Side-chain variation in a helical minibinder against a plant glutaredoxin domain

The starting design was an 85-residue helical minibinder that laid its first two helices across a largely helical surface of its target, a glutaredoxin domain-containing protein from Mesangiospermae. All structures and binding outcomes described here came from computational prediction, and none was measured.

Target sequence: MDKVMKLASQRAVVIFSVSSCCMCYSVKSLFHELGVNPAVHELDEEPKGAEMEKALVKLLGRRPAVPAIFIGGRLVGSTDRILSLHLSGKLVPLLRDAGALWL

Starting binder sequence: SRRNVQRALQFIRFFFQILRPIINEFRGGASARRLFRYIRILNQLIRMLRRLVREHRIHSRRVDRALDRLQRETDRLEREVRAAN

Computed backbone of the complex, before any changes:
């Protein structure tokens, strides 16, 4: 829990991911298309990845635990939430408010 | 709206980009178990996109055709993986 929250607070956009996850790729690609460079933490490369996964399941309230997206230090959710925010036109303003979108 | 249509098409394009590496893994001899896991995930994504398109009232033939094409390519990959096993 503590490591997840510490990492989540270090950048305007933080993504917890697994290297082989198709959903994780789509979310990363969306942010890059928007001009955002998220901090990405690959759980399969983290020494404490299993503990971090458990914490993310608890925070999300469901499996799978990835992708887990934090904006402005707050958990936004996973793939479905990010897509919903984008389709309703709310994602870009949220990114701007967090300082993630510079221009 | 027209902006919502463009946003949906943008996300669908990203899914086509994911599909290409999976096809390459199939050609490279990846296990059937691994490939069926990817196919399950792709189908979940397509269902999620259709739900969100409906919830946001996106009424676009372009979005519908793009989702149908993504579904057809996913189904084609599944058939090819089954035929190889």

On the binder's first helix, F11, F14, F15 and I18 covered a patch that included target residues S26, L30 and L83, while R7 lay against the target's H86 and L87. The second helix ran from the target's C22 and M23, met by binder Y38 and I41, to its S84, L87 and S88, met by binder H56. Each mutant was made from the best design so far, termed the incumbent, and compared with it.

The mutation I41Q, in the second helix, was predicted to boost binding greatly. The isoleucine had rested on target M23, whereas the glutamine lay against target C22 and hydrogen-bonded to its backbone. Elsewhere, binder R7 lost its hydrogen bond to the backbone of target H86, and binder Y38 left C22. An amide able to pair with exposed backbone plausibly outweighed these losses, and the mutant became the incumbent.

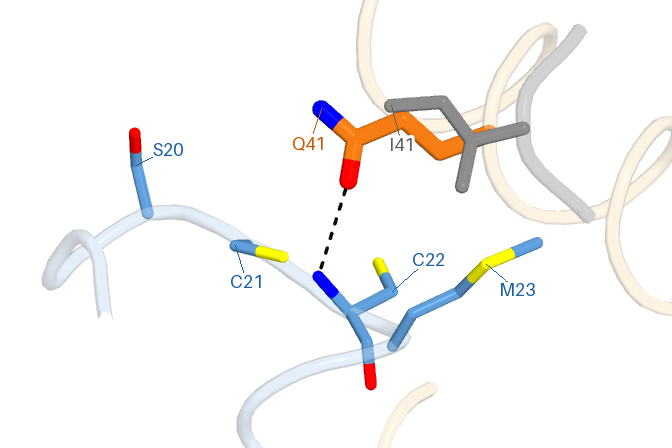
The I41Q mutation, with the old side chain in gray, the new one in orange and target S20, C21, C22 and M23 in blue. In every panel, a dashed line is a polar contact in that particular model; only those that persist from model to model count as bonds in the text.

R7K, in the first helix, left the modelled interaction about as strong as before. Lysine kept the contacts with target H86 and L87 and added a hydrogen bond to the H86 backbone, but binder Q10 lost its own bond to H86 and binder L49 parted from target L83. These changes may have cancelled, and the arginine was retained.

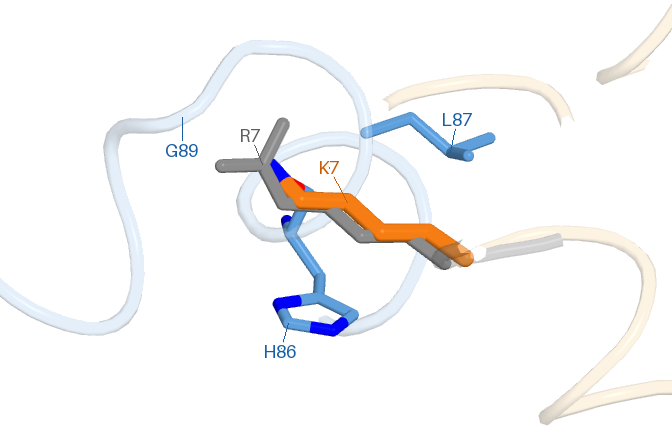
R7K beside target H86, L87 and G89.

With Y38K, in the second helix, the modelled interaction got stronger. The tyrosine had leaned on S20 in a target loop, while the lysine only grazed target C22. Binder F11 gained target H86 and L87, and binder Q44 reached M23, although F11 and F15 lost target S26 and binder L49 lost L83. The lysine's own contact hardly explained the gain, which may have come from a small resettling of the helices. The mutation was carried forward.

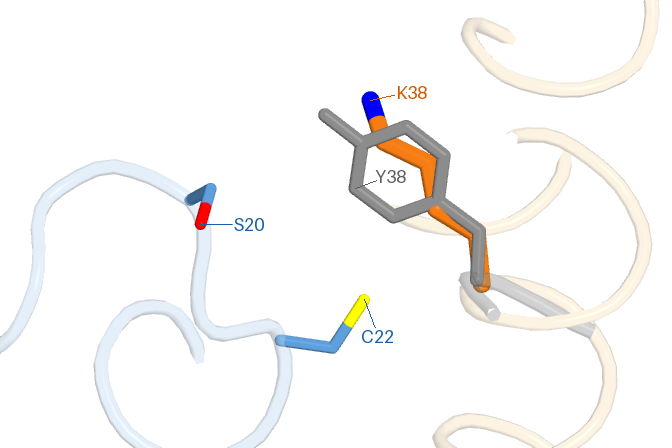
Y38K with target S20 and C22.

The paired first-helix mutations F11I and F14I were expected to help. Position 11 gave up target L30 but kept L83, H86 and L87, and position 14 added target S26 to S29, L30 and E33. Binder F15 and I18 also settled onto S26, and K38 onto target C22, while Q10 lost its packing against E33. Smaller branched side chains may have let the helix sit closer, though neither mutation could be credited alone. Both passed into the incumbent.

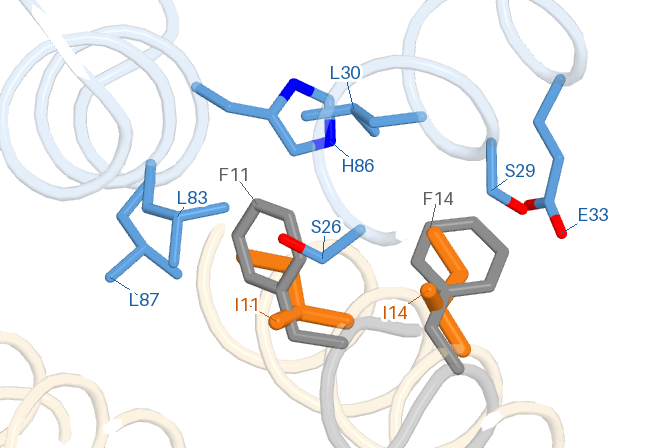
F11I and F14I among target S26, S29, L30, E33, L83, H86 and L87.

Combining R37Y and M48T in the second helix made no appreciable difference to predicted binding. Arginine had skimmed target S20, and tyrosine found no lasting partner. The shorter threonine kept target D80 but lost the methionine's contacts with M23 and T79, suggesting that these were dispensable in this pairing. The incumbent stood.

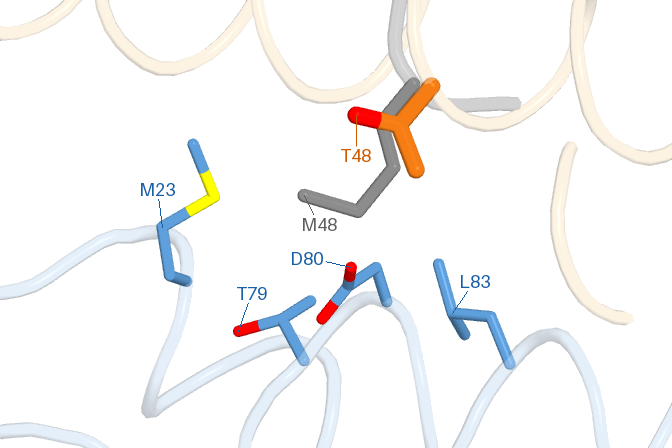
M48T near target M23, T79, D80 and L83.

N4Q, early in the first helix, was expected neither to help nor to hurt. Both amides made only glancing contact with target L87 and S88, so the extra length apparently reached nothing useful, and the mutation was set aside.

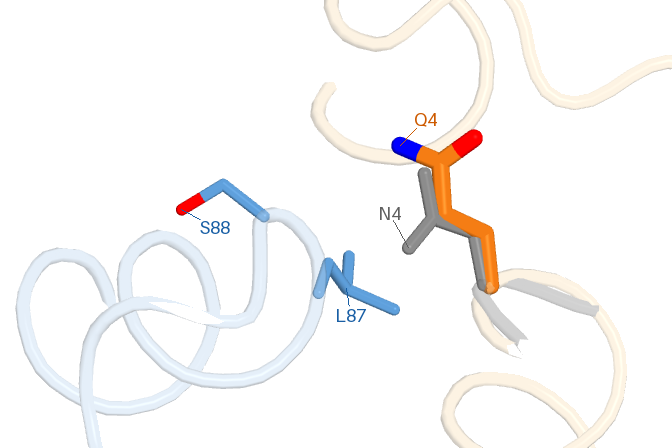
N4Q alongside target L87 and S88.

Predicted binding held level with R7N. Arginine had spanned target H86, L87 and G89, whereas asparagine met only H86 and hydrogen-bonded to its backbone. Binder N4 also gained a bond to the L87 backbone. The polar contacts perhaps made up for the smaller footprint, and the incumbent was kept.

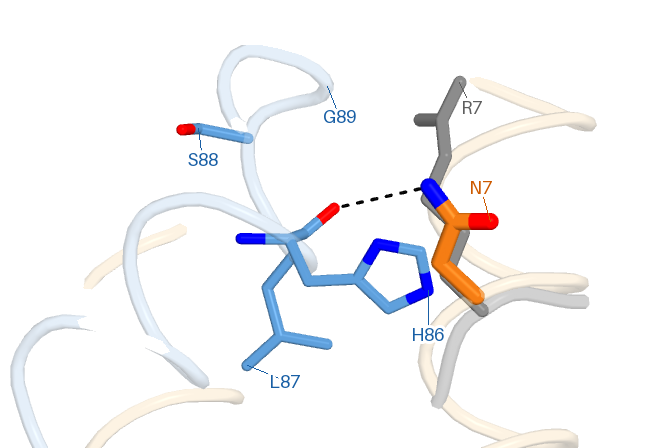
R7N with target H86, L87, S88 and G89.

The mutant carrying I14W and R51H was predicted to diminish binding sharply and was discarded. Isoleucine had fitted among target S26, S29, L30 and E33, but tryptophan retained only L30. On the second helix, histidine lost the arginine's faint contact with target D80. Binder Q10 lost its hydrogen bond to E33, F15 left S26 and L45 left target C22, although H56 gained packing against target S84. A bulky indole wedging the helices apart seemed the likelier cause, but the mutations were not tested separately.

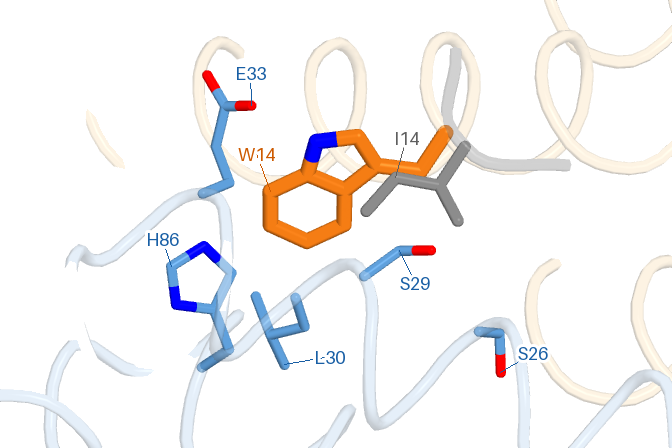
I14W against target S26, S29, L30, E33 and H86.

Together, N4Q and Q41E left the modelled interaction essentially unchanged. Position 4 stayed at the fringe of target L87 and S88, and glutamate reproduced the glutamine's packing and backbone hydrogen bond at target C22. Neither mutation was adopted.

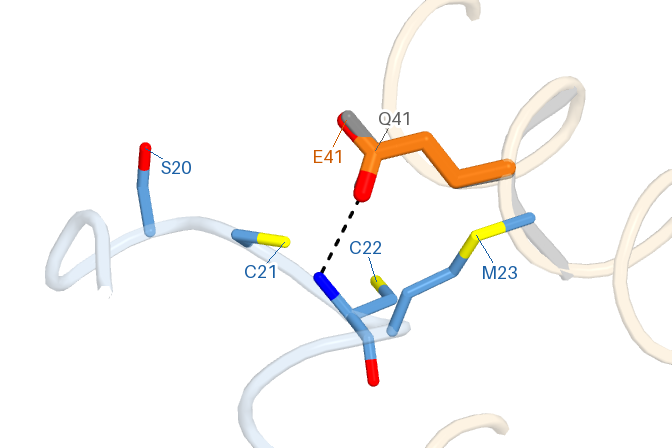
Q41E beside target S20, C21, C22 and M23.

Q44V, in the second helix, had little predicted effect and was not kept. Valine rested on target M23 as glutamine had, while binder M48 lost its contact there. A more hydrophobic neighbour for M23 appeared to offer no net advantage.

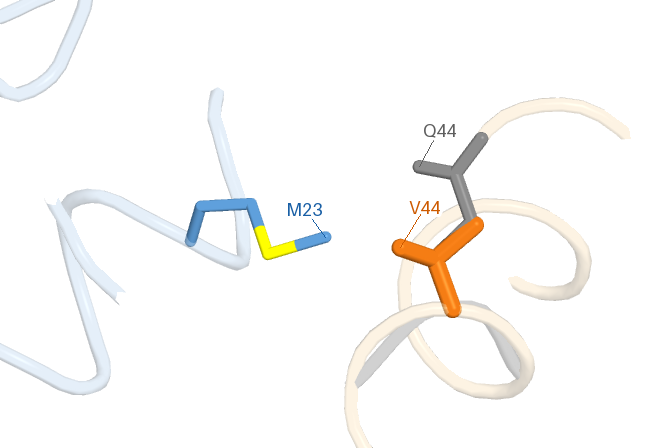
Q44V next to target M23.

On its own, Q41E was expected to be neutral. The contact with target C22 and the bond to its backbone both persisted. Because glutamine and glutamate can each accept a hydrogen bond at the same reach, an acceptor oxygen was plausibly what isoleucine had lacked. Glutamine stayed in the incumbent.

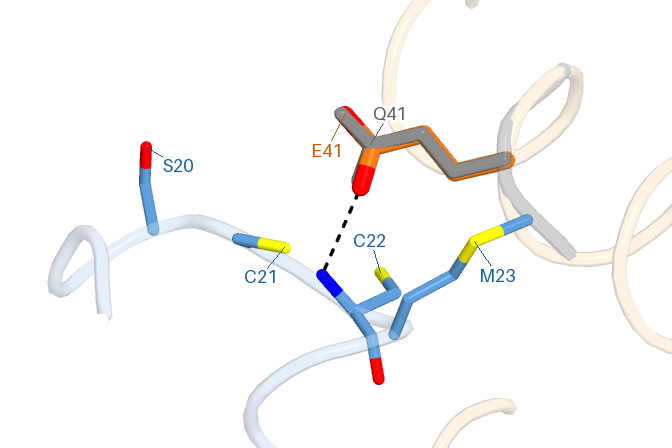
Q41E with the target stretch from S20 to M23.

The modelled interaction got neither stronger nor weaker with Q17R and E80R. On the first helix, arginine replaced light contacts near target Y25, S29 and E33 with a salt bridge to E33. Binder position 80, on the third helix, had no stable target contact in either form. Salt bridges near solvent often return little, which may have applied here, and the pair was dropped.

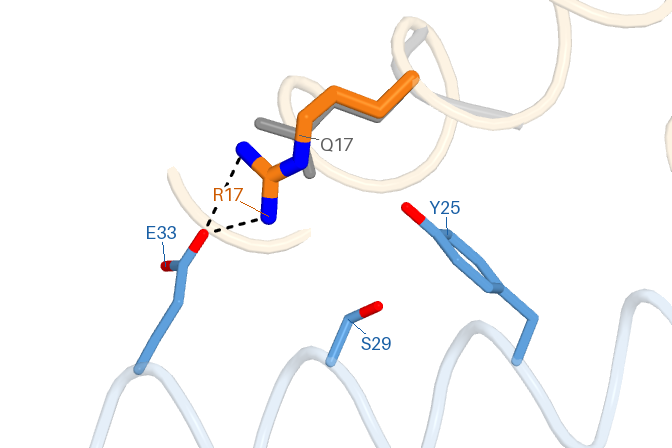
Q17R near target Y25, S29 and E33.

N4R was predicted to leave binding much as it was. Despite its length and charge, arginine only brushed target L87 and S88, like the asparagine before it, and the incumbent remained.

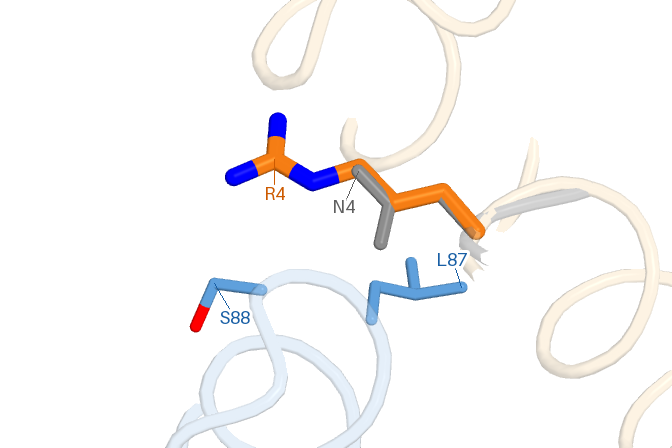
N4R with target L87 and S88.

For I11H, the prediction was similar binding. Histidine kept the isoleucine's contacts with target L83, H86 and L87, added L30 and hydrogen-bonded to the L83 backbone. Binder M48 gained L83, while F15 lost target S26. The cost of burying a polar ring may have offset the additions, and isoleucine was retained.

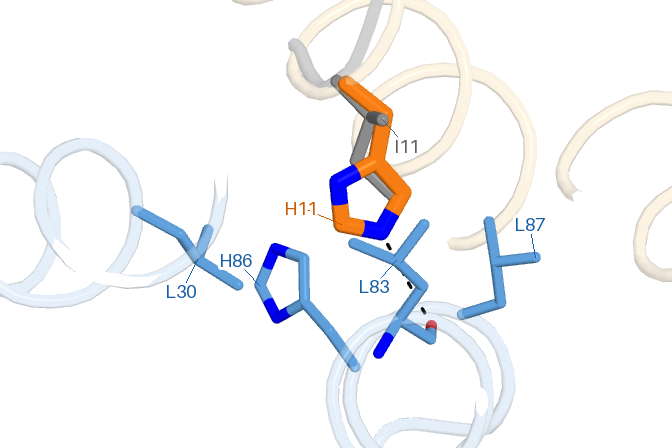
I11H among target L30, L83, H86 and L87.

L45F and H56R, both in the second helix, were together expected to hurt. Leucine had bridged target C22, M23 and S26, but phenylalanine touched only M23. Arginine kept target S88 while losing the histidine's hydrogen bond to S84 and its contact with L87. Either larger residue could have been responsible, and the mutant was rejected.

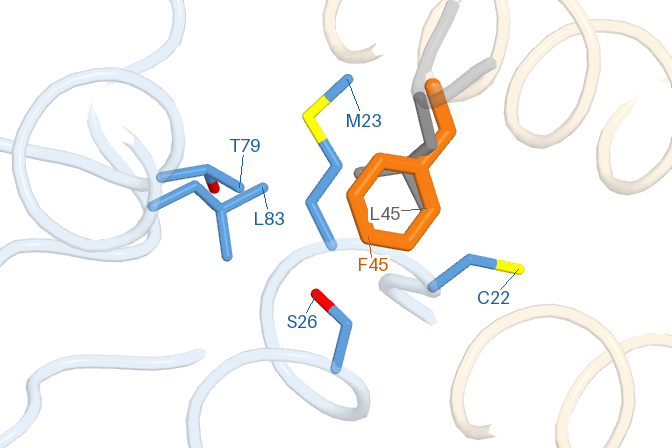
L45F with target C22, M23, S26, T79 and L83.

Q44M produced no clear shift in the modelled interaction and was not adopted. Methionine lay against target M23, as glutamine and valine had, suggesting that this contact was indifferent to polarity and shape across the residues tried.

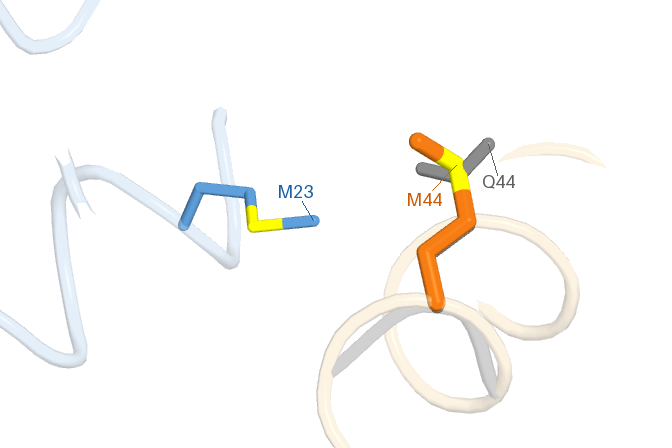
Q44M beside target M23.

The best design overall carried F11I, F14I, Y38K and I41Q. Its interface was modelled with confidence, and its predicted binding was far stronger than that of the start.

Final binder sequence: SRRNVQRALQIIRIFFQILRPIINEFRGGASARRLFRKIRQLNQLIRMLRRLVREHRIHSRRVDRALDRLQRETDRLEREVRAAN

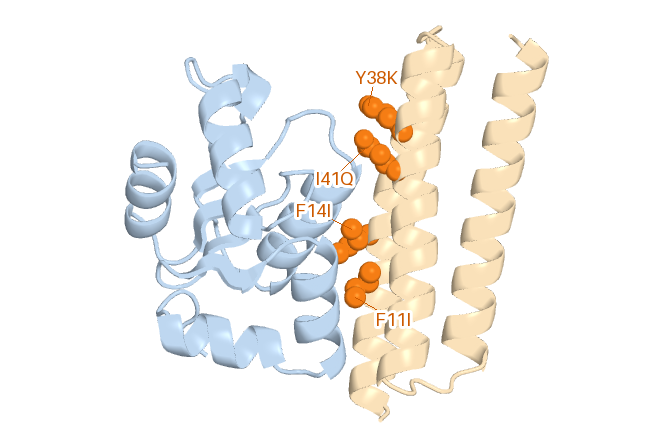
The final complex, with the target in pale blue, the binder in pale orange and side chains that differ from the start as orange spheres.

Against this target, the predictions favored a hydrophobic core flanked by polar anchors. The clearest preference was for glutamine or glutamate at binder position 41, bonded to the backbone of target C22, with lysine preferred over tyrosine at nearby position 38. In the core, binder I14, F15, I18 and L45 gathered around target S26, while I11 and L52 covered target L83 and L87. Isoleucines at 11 and 14 were jointly favored over phenylalanines, though histidine also served at 11. Around this core, binder H56 bonded to target S84, Q10 bonded to target E33 and H86, and R13 formed a salt bridge with E33.

Binder positions 4, 7 and 44 tolerated every replacement tried without predicted benefit. The changes to avoid were those that put a bulky aromatic at 14 or 45 or removed the histidine at 56, with the reservation that each was seen only within a double mutant.